A phenylalanine in a glycine-flanked stretch of loop marked this site on the PsbP C-terminal domain-containing protein from Winogradskyella flava. The binder was an antibody Fv. No experiment backs the structures or binding outcomes described here; all were computed.

Target: MNKLRTVLATIVLLIIVSCGESETQKTFSNDNYSIDYPGSWDFDDSGKFNTKFLIYSNAEILDGFRENINLTVQNLPVNTTLKQFEEATNQQLSQIPKSKIIKSNIIKRNGKDVFEIVWQGYVTNNDLKFKQHCYLEDNKAHIVTFTAKQDTYEKYEEKASEILNSFTLK

Starting Fv: VH: QVQLQQSGGGSVKPGGSLKLSCSASGFTFKKAFFSWVRQTPEKRLEWVASMFMGSILFYPDTVKGRFTISRDTVKNIVYLQMSSLRSEDTAMYYCVRDDKGLDYWGQGTTVTVSS VL: DVLLTQTPLSLPVSLGEQASISCRSSQSLLDSNYPMNIEWYLQKPGQSPKLLIYKTSKRASGVPDRFSGSGSGTDFTLKISRVEAEDLGIYYCFQEGQTTATFGGGTKLEIK

Modelled complex:
């Protein structure tokens, strides 16, 4: 009786310790921006897809998709307002197959206005869902994008939002 | 050491099909990105397929609908399924790992499409 | 589609000289709002291409510091400060955008 209870408690403690391992955060920073991400996620700044960086989740073996956060930088016409950018974005998204805008608003971050959009559609042969934060400054848009499959988006949304919210334009 | 060992090339008539194989070792296969690049007899390099994040697939218009990149994560093999082959598909086909650039290239597999 | 135009098509040099190879991109409407990142590859006779430069100016592992990449906008350059015999072959520039990936037509570096 006592041996079985001790073994069961030991197994539970070992499982809890294994499941409770904390992740070390990492920071990427340069002269223009910074972002924090989980150390178990992969970081790539080699310029794939004309991105400034790509941060990949630990892909689940079964679905084979790696949820990601990326940064792109887009040049804007002089004096483009955040409202004009929002309107142009909504127009572009309306042309994507199966597109649906879930959320579109301007939020405050550190005293700055940021365009936040959550949308989904059929992109690159996948049903994907996106959360984006768009920072307009110096005639450029810094667009931080979380990309996931529609059926896994909610699983990663909290962690991805922490990563997006850590982005700092210097 | 990274290794990309290719097989499956050969000669076919126009309209034919081939499946190229690329056996990978020396790195974490499931996390890797892959591309296929071909080199024409005129020595031009042409990108023909990419697989990113396990399920994001890209093709140029010249092969879209005819070529399919895929993988087997148990065997660590990347494939290029080619169908409806044309004479202009004649080339040396390279399997390529796509990390910081196209950093490891297989040895190449020749595909010849002729009557 | 983004086109990459390399000049010159053939570049004869003497060993120990500097060499400079140009890659100019076209501006397609699909890619005009995203700055391009250029990669450079060397293919020696009888070999597969090998990566030299990624992200316009970063040397790949094991690439000598006599190789340097630079450029912005649509104009990009690969420089070799002192050409060695092992540098001979065909050089290709490459870009990977969101919709297309394209190689330049190549520049053959050869001995005078």
């Amino acid at each position: 009786m006592n041996k079985l209870r001790t073994v069961l408690a030991t197994i539970v403690l070992l499982i809890i310790v294994s499941c409770g391992e904390s992740e070390t955060q990492k920071t990427f920073s340069n002269d223009n921006y910074s972002i924090d991400y989980p150390g178990s996620w992969d970081f790539d700044d080699s310029g794939k897809f004309n991105t400034k960086f790509l941060i990949y989740s630990n892909a689940e073996i079964l679905d084979g998709f790696r949820e990601n956060i990326n940064l792109t930088v887009q040049n804007l016409p002089v004096n483009t307002t955040l409202k004009q950018f929002e309107e142009a974005t909504n127009q572009q998204l309306s042309q994507i197959p199966k597109s649906k805008i879930i959320k579109s608003n301007i939020i405050k971050r550190n005293g700055k206005d940021v365009f936040e959009i959550v949308w989904q559609g059929y992109v690159t042969n996948n049903d994907l869902k996106f959360k984006q934060h768009c920072y307009l400054e110096d005639n450029k848009a810094h667009i931080v994008t979380f990309t996931a499959k529609q059926d896994t988006y909610e699983k990663y949304e909290e962690k991805a939002s922490e990563i997006l919210n850590s982005f700092t334009l210097k | 050491q990274v290794q990309l060992q290719q097989s499956g090339g050969g000669s076919v008539k126009p309209g034919g099909s081939l499946k190229l194989s690329c056996s990978a070792s020396g790195f974490t296969f499931k996390k890797a990105f892959f591309s296929w690049v071909r080199q024409t007899p005129e020595k031009r390099l042409e990108w023909v397929a990419s697989m990113f994040m396990g399920s994001i697939l890209f093709y140029p218009d010249t092969v879209k609908g005819r070529f399919t990149i895929s993988r087997d994560t148990v065997k660590n093999i990347v494939y290029l399924q080619m169908s409806s082959l044309r004479s202009e598909d004649t080339a040396m086909y390279y399997c390529v790992r796509d990390d910081k650039g196209l950093d490891y290239w297989g040895q190449g597999t020749t595909v010849t499409v002729s009557s | 589609d983004v086109l990459l135009t390399q000049t010159p098509l053939s570049l004869p040099v003497s060993l120990g000289e500097q060499a400079s190879i140009s890659c100019r991109s076209s501006q397609s409407l699909l890619d005009s709002n995203y700055p391009m990142n250029i990669e450079w590859y060397l293919q020696k006779p009888g070999q597969s291409p090998k990566l030299l430069i990624y992200k316009t100016s970063k040397r790949a592992s094991g690439v000598p510091d006599r190789f340097s990449g630079s450029g912005s906008g649509t104009d990009f350059t690969l420089k070799i400060s002192r050409v060695e015999a092992e540098d001979l072959g065909i050089y290709y520039c490459f870009q990977e955008g969101q919709t297309t990936a394209t190689f330049g037509g190549g520049t053959k570096l050869e001995i005078k």

Numbering runs sequentially along each chain, and residues not marked heavy or light are the target's.

The first trial changed heavy serine 55 to glutamate and light glutamate 96 to glutamine. The serine had made a backbone hydrogen bond with Asn126, while light Glu96 had grazed Lys48, Phe49 and Asn50. Computed binding went up, and both mutations entered the parent sequence. Heavy Glu55 kept the hydrogen bond, packed against Gly64 and formed a salt bridge with Lys149, a plausible source of the gain.

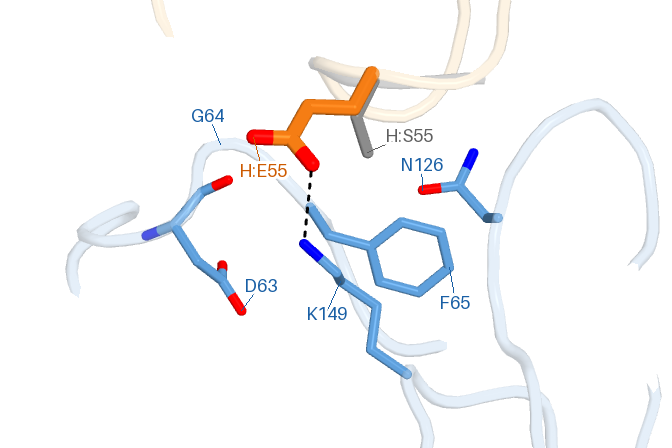
Heavy serine 55 to glutamate near Gly64, Asn126 and Lys149, with the old side chain gray, the new one orange and target residues blue. In every panel, a dashed line is a polar contact in that particular model; the text goes by what most predictions agree on, which may be fewer bonds.

Trial 2 changed heavy phenylalanine 52 to valine, methionine 53 to phenylalanine and aspartate 99 to leucine, plus light serine 32 to glycine. Heavy Phe52 had rested on Phe49, heavy Met53 on Tyr56, Phe65 and Asn68, and heavy Asp99 near Asp44; the serine had no stable contact. The design ranked higher and became the parent sequence. Heavy Phe53 reached Phe49 and Leu54 as well, keeping the backbone hydrogen bond with Arg66. Fuller hydrophobic packing and relief of the repulsion from Asp44 may both have helped.

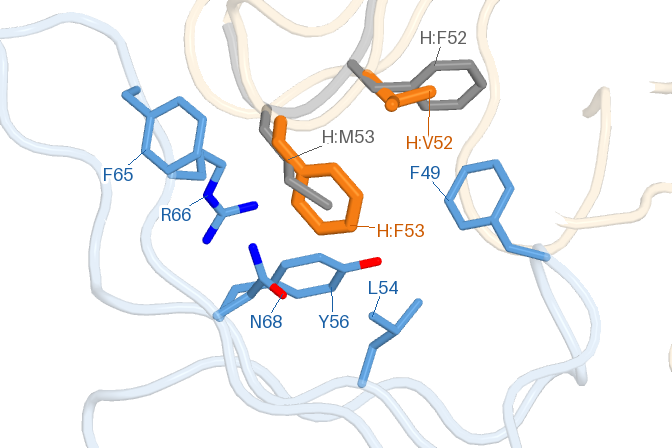
Heavy methionine 53 to phenylalanine and phenylalanine 52 to valine, with Phe49, Leu54, Tyr56 and Phe65.

Next came heavy phenylalanine 33 to serine and light glycine 32 to threonine. The ring had lain against Lys48, Phe49 and Tyr56, and the glycine had brushed Asn75. Computed binding went down. Neither replacement held a contact, and serine was probably too small to cover that nonpolar surface.

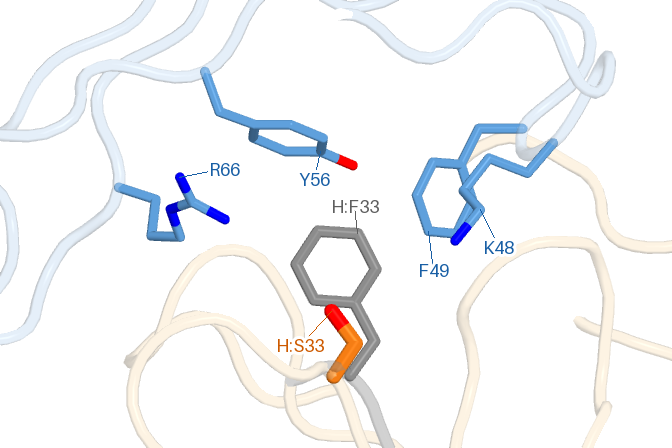
Heavy phenylalanine 33 to serine beside Lys48, Phe49 and Tyr56.

Trial 4 combined heavy phenylalanine 53 to valine, glutamate 55 to leucine and lysine 100 to threonine with light tyrosine 54 to glutamine. The first two had supplied aromatic packing and the Lys149 salt bridge; the others had touched Ser46. It ranked far lower. No reliable pose emerged, so the loss of several anchors together was only a likely explanation.

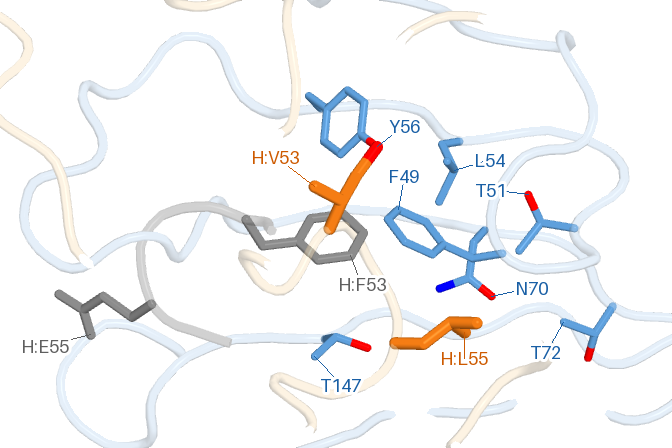
Heavy phenylalanine 53 to valine and glutamate 55 to leucine, with Phe49, Leu54 and Tyr56.

In trial 5, light tyrosine 34 went to glutamate and light glutamine 96 to leucine. They had made, respectively, a backbone hydrogen bond with Lys52 and a contact with Phe49. Computed binding held about level, and the parent sequence stayed. The glutamate paired with Lys52 and the leucine still met Phe49, but heavy Glu55 lost its bond to Asn126 and lay near Asp63, perhaps offsetting any benefit.

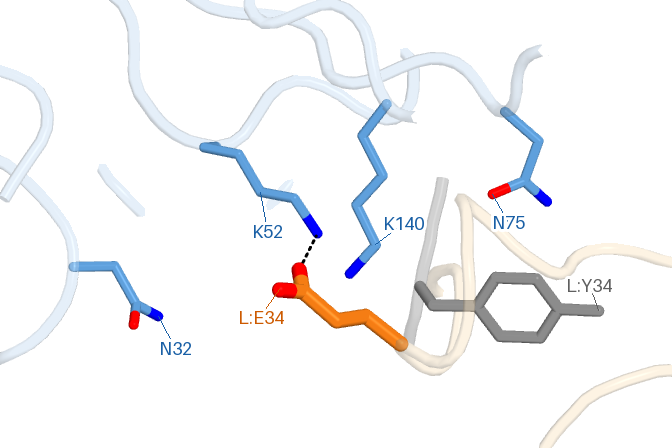
Light tyrosine 34 to glutamate, with Lys52 and Asn75.

Trial 6 changed heavy lysine 30 to glycine, phenylalanine 33 to tyrosine and leucine 99 to valine, with light lysine 55 to arginine. In that order, the old residues had touched Ile61, the patch around Phe49, Lys48, and Asp45 and Ser46. Computed binding fell sharply. The glycine lost Ile61, and heavy Glu55 let go of Phe65 and Asn126. The other replacements largely kept their contacts, leaving the size of the drop poorly explained.

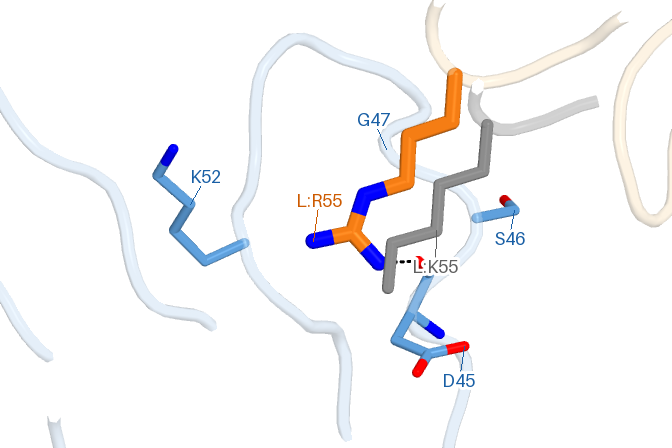
Light lysine 55 to arginine beside Asp45, Ser46 and Gly47.

Heavy glutamate 55 to aspartate followed, with heavy leucine 57 to isoleucine and light glutamine 96 to arginine. The glutamate had engaged Gly64, Phe65, Asn126 and Lys149, the leucine had skimmed Thr124, and the glutamine had leaned on Phe49. This ranked much lower. The shorter aspartate kept only the salt bridge, and the arginine brought positive charge near Lys48; either could have been costly.

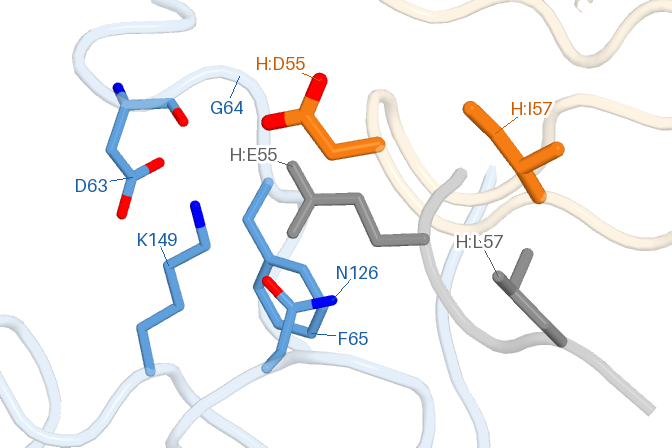
Heavy glutamate 55 to aspartate and leucine 57 to isoleucine, with Gly64, Phe65, Asn126 and Lys149.

Trial 8 paired heavy valine 52 to aspartate with light glycine 32 to proline. The valine had packed against Phe49, and the glycine had only just reached Asn75. Computed binding dropped steeply. Both contacts vanished. A carboxylate is a poor partner for an aromatic face, though proline may also have strained its loop.

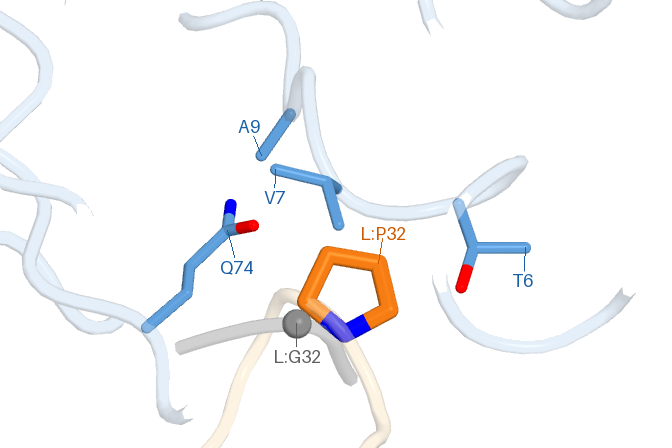
Light glycine 32 to proline, with the old binder laid onto the new pose and Thr6, Val7, Ala9 and Gln74 drawn.

Trial 9 changed heavy phenylalanine 58 to leucine, light aspartate 31 to glutamine and light tyrosine 34 to glutamate. These had packed on Thr124, grazed Asn50 and made a backbone hydrogen bond with Lys52, respectively. The design ranked far higher, and all three mutations joined the parent sequence. The leucine still met Thr124, while neither new light residue held a contact, so the contacts did not explain the gain.

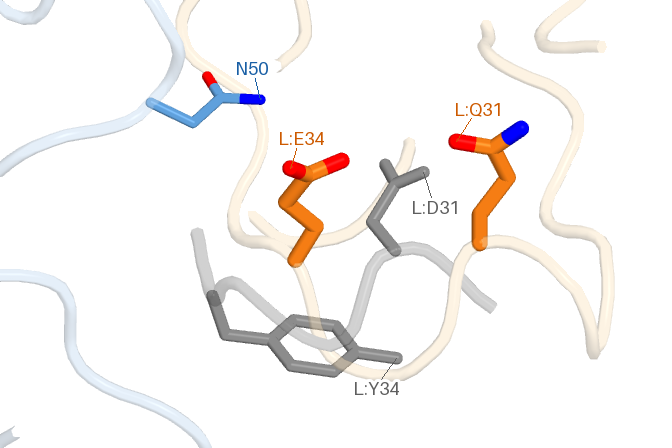
Light tyrosine 34 to glutamate and aspartate 31 to glutamine, with Asn50 drawn and the old binder laid onto the new pose.

Trial 10 stayed within the heavy chain: valine 52 to isoleucine, isoleucine 56 to valine, leucine 58 to glycine and lysine 100 to arginine. Their partners had been, in turn, Phe49, Phe65 with Thr124, Thr124 again, and Ser46. Computed binding went down a long way. The arginine gained a salt bridge with Asp45, but heavy positions 56 and 58 lost their contacts and heavy Phe53 left Phe49 and Leu54. Lost packing apparently outweighed the new ion pair.

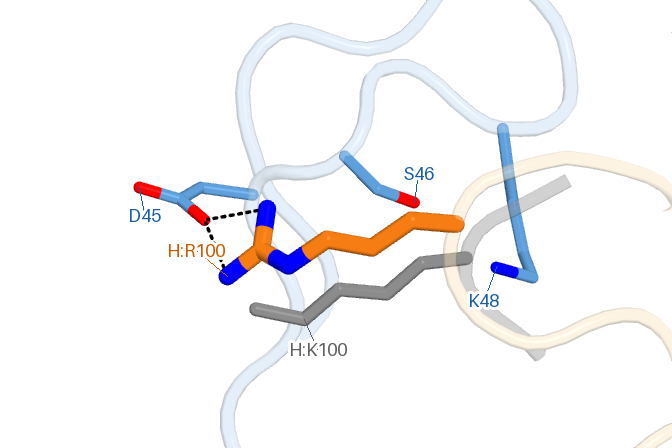
Heavy lysine 100 to arginine near Asp45, Ser46 and Lys48.

Then came heavy lysine 30 to arginine and valine 52 to tyrosine, with light proline 35 to asparagine and glutamine 98 to serine. The valine had sat on Phe49 and the glutamine had brushed Phe49 and Thr72; the others had no steady partner. The variant ranked lower. Although the arginine hydrogen-bonded to the Ala59 backbone, heavy Phe33 lost Phe49, possibly crowded out by the tyrosine now packed there.

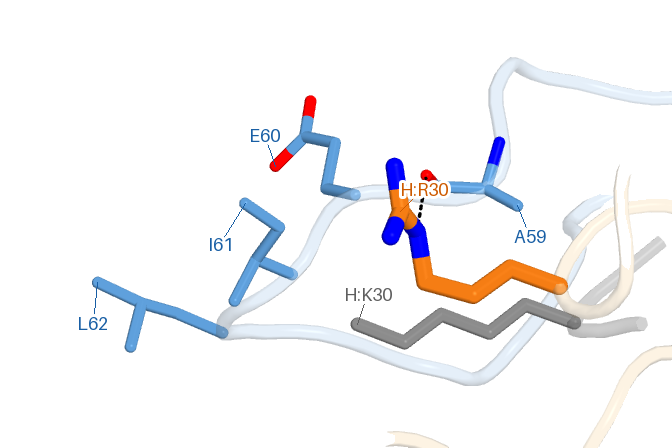
Heavy lysine 30 to arginine beside Ala59 and Ile61.

Trial 12 changed heavy threonine 28 to aspartate, lysine 30 to serine and valine 52 to phenylalanine, plus light methionine 36 to glutamine. Only the valine, on Phe49, and the methionine, faintly at Asn50, had touched the target. Computed binding was much weaker. The new ring met Phe49 and heavy Phe33 again lost it, suggesting that bulk at heavy position 52 competed with its neighbor.

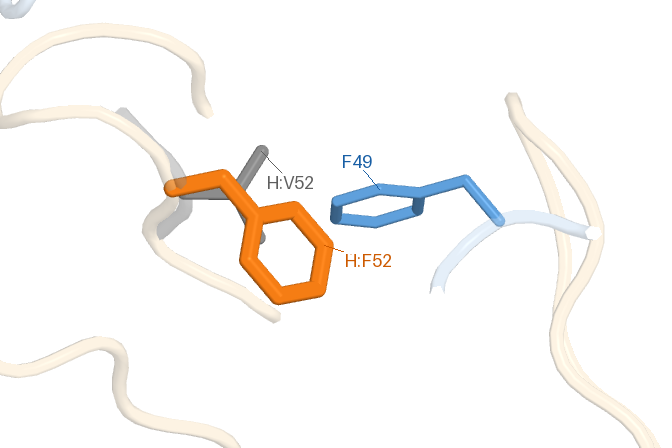
Heavy valine 52 to phenylalanine next to Phe49.

Trial 13 took heavy isoleucine 56 to threonine and light asparagine 37 to histidine. The isoleucine had spanned Phe65 and Thr124, and the asparagine had hydrogen-bonded with Gly47 and Asn50. It ranked far lower. The threonine lost Phe65, and the histidine touched Gly47 without either bond, so lost packing, lost polar fit or both may have been responsible.

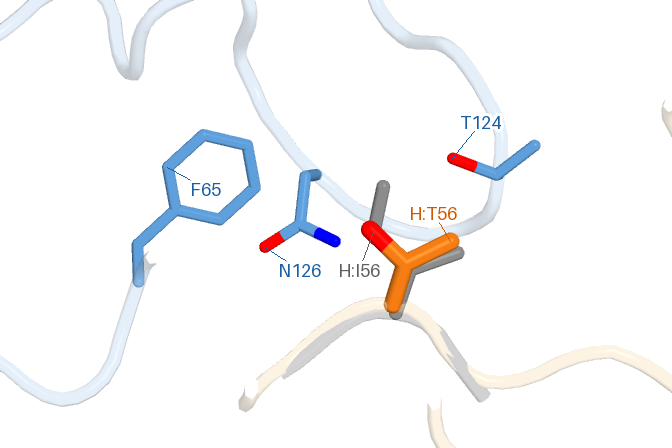
Heavy isoleucine 56 to threonine, with Phe65, Thr124 and Asn126.

In trial 14, heavy valine 52 went to threonine, heavy phenylalanine 53 to tyrosine and light glutamate 34 to arginine. Both heavy residues had packed on Phe49, the ring also on Leu54, Tyr56 and Asn68; the glutamate had been free. The ranking was essentially unchanged, and the parent sequence stood. Threonine and tyrosine preserved that packing, probably because they resembled their predecessors in shape, while the arginine only skimmed the target.

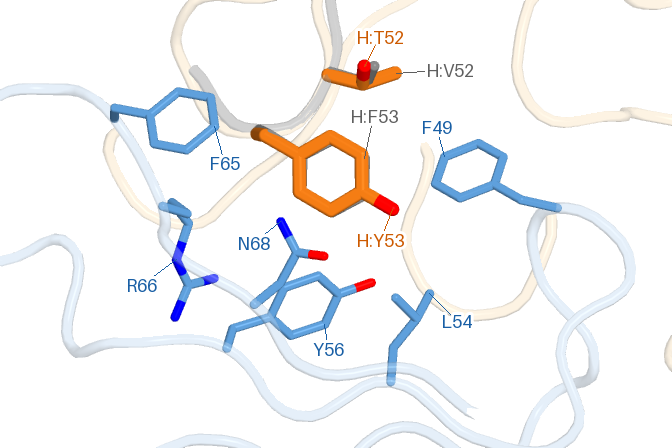
Heavy phenylalanine 53 to tyrosine and valine 52 to threonine, with Phe49, Leu54, Tyr56 and Asn68.

Trial 15 changed heavy isoleucine 56 to leucine and heavy leucine 99 to isoleucine. The former had contacted Phe65 and Thr124, and the latter had made a backbone hydrogen bond with Lys48. Computed binding declined. Those contacts survived and the new leucine added Asn126, but heavy Lys31 slipped off Arg66. Altered branching may have shifted the fit, though the contacts said little.

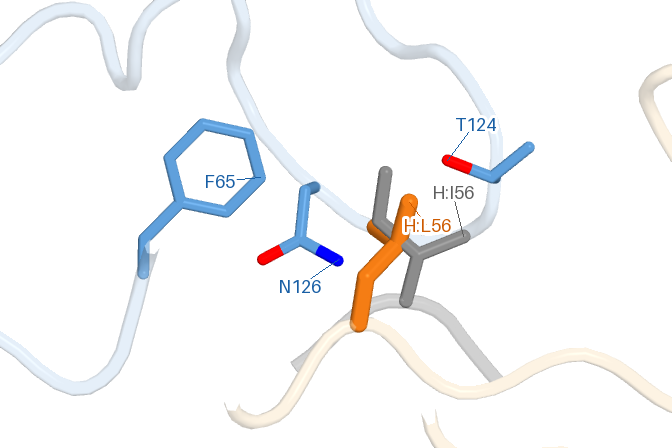
Heavy isoleucine 56 to leucine, with Phe65, Thr124 and Asn126.

The best design was that of trial 9, which also carried the mutations of trials 1 and 2. It ranked far above the start, with a confidently predicted interface.

Final Fv: VH: QVQLQQSGGGSVKPGGSLKLSCSASGFTFKKAFFSWVRQTPEKRLEWVASMVFGEILLYPDTVKGRFTISRDTVKNIVYLQMSSLRSEDTAMYYCVRDLKGLDYWGQGTTVTVSS VL: DVLLTQTPLSLPVSLGEQASISCRSSQSLLQGNEPMNIEWYLQKPGQSPKLLIYKTSKRASGVPDRFSGSGSGTDFTLKISRVEAEDLGIYYCFQQGQTTATFGGGTKLEIK

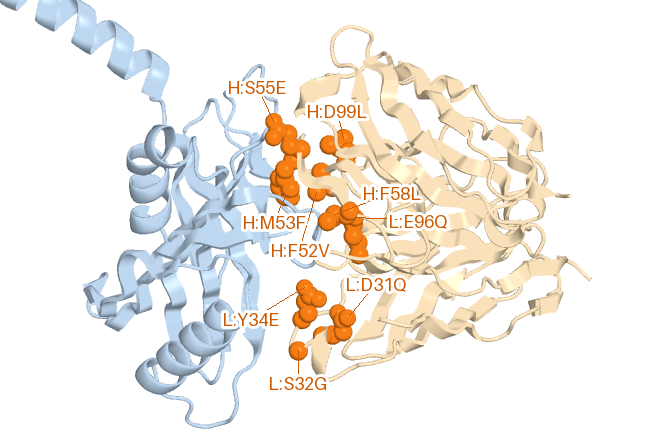
The final complex, with the target pale blue, the binder pale orange and side chains differing from the start as orange spheres.

The predictions favored a hydrophobic core around Phe49 and Tyr56, made of phenylalanine at heavy 33, an aromatic ring at heavy 53 and a compact valine or threonine at heavy 52. Beside it, Phe65 and Thr124 suited isoleucine at heavy 56 and leucine at heavy 58. At the rim, the best model paired heavy Glu55 with Lys149, heavy Lys31 with Asp42 and heavy Asp98 with Lys48. Heavy Leu99 left no acid facing Asp44, and light Asn37 and Lys55 hydrogen-bonded to the backbone at Gly47 and Asp45. Because mutations always came in groups, these preferences remain inferences. The modelling argued against bulk or charge at heavy 52, smaller side chains at heavy 33, 53, 55 and 56, positive charge near Lys48, and giving up core packing for an extra salt bridge.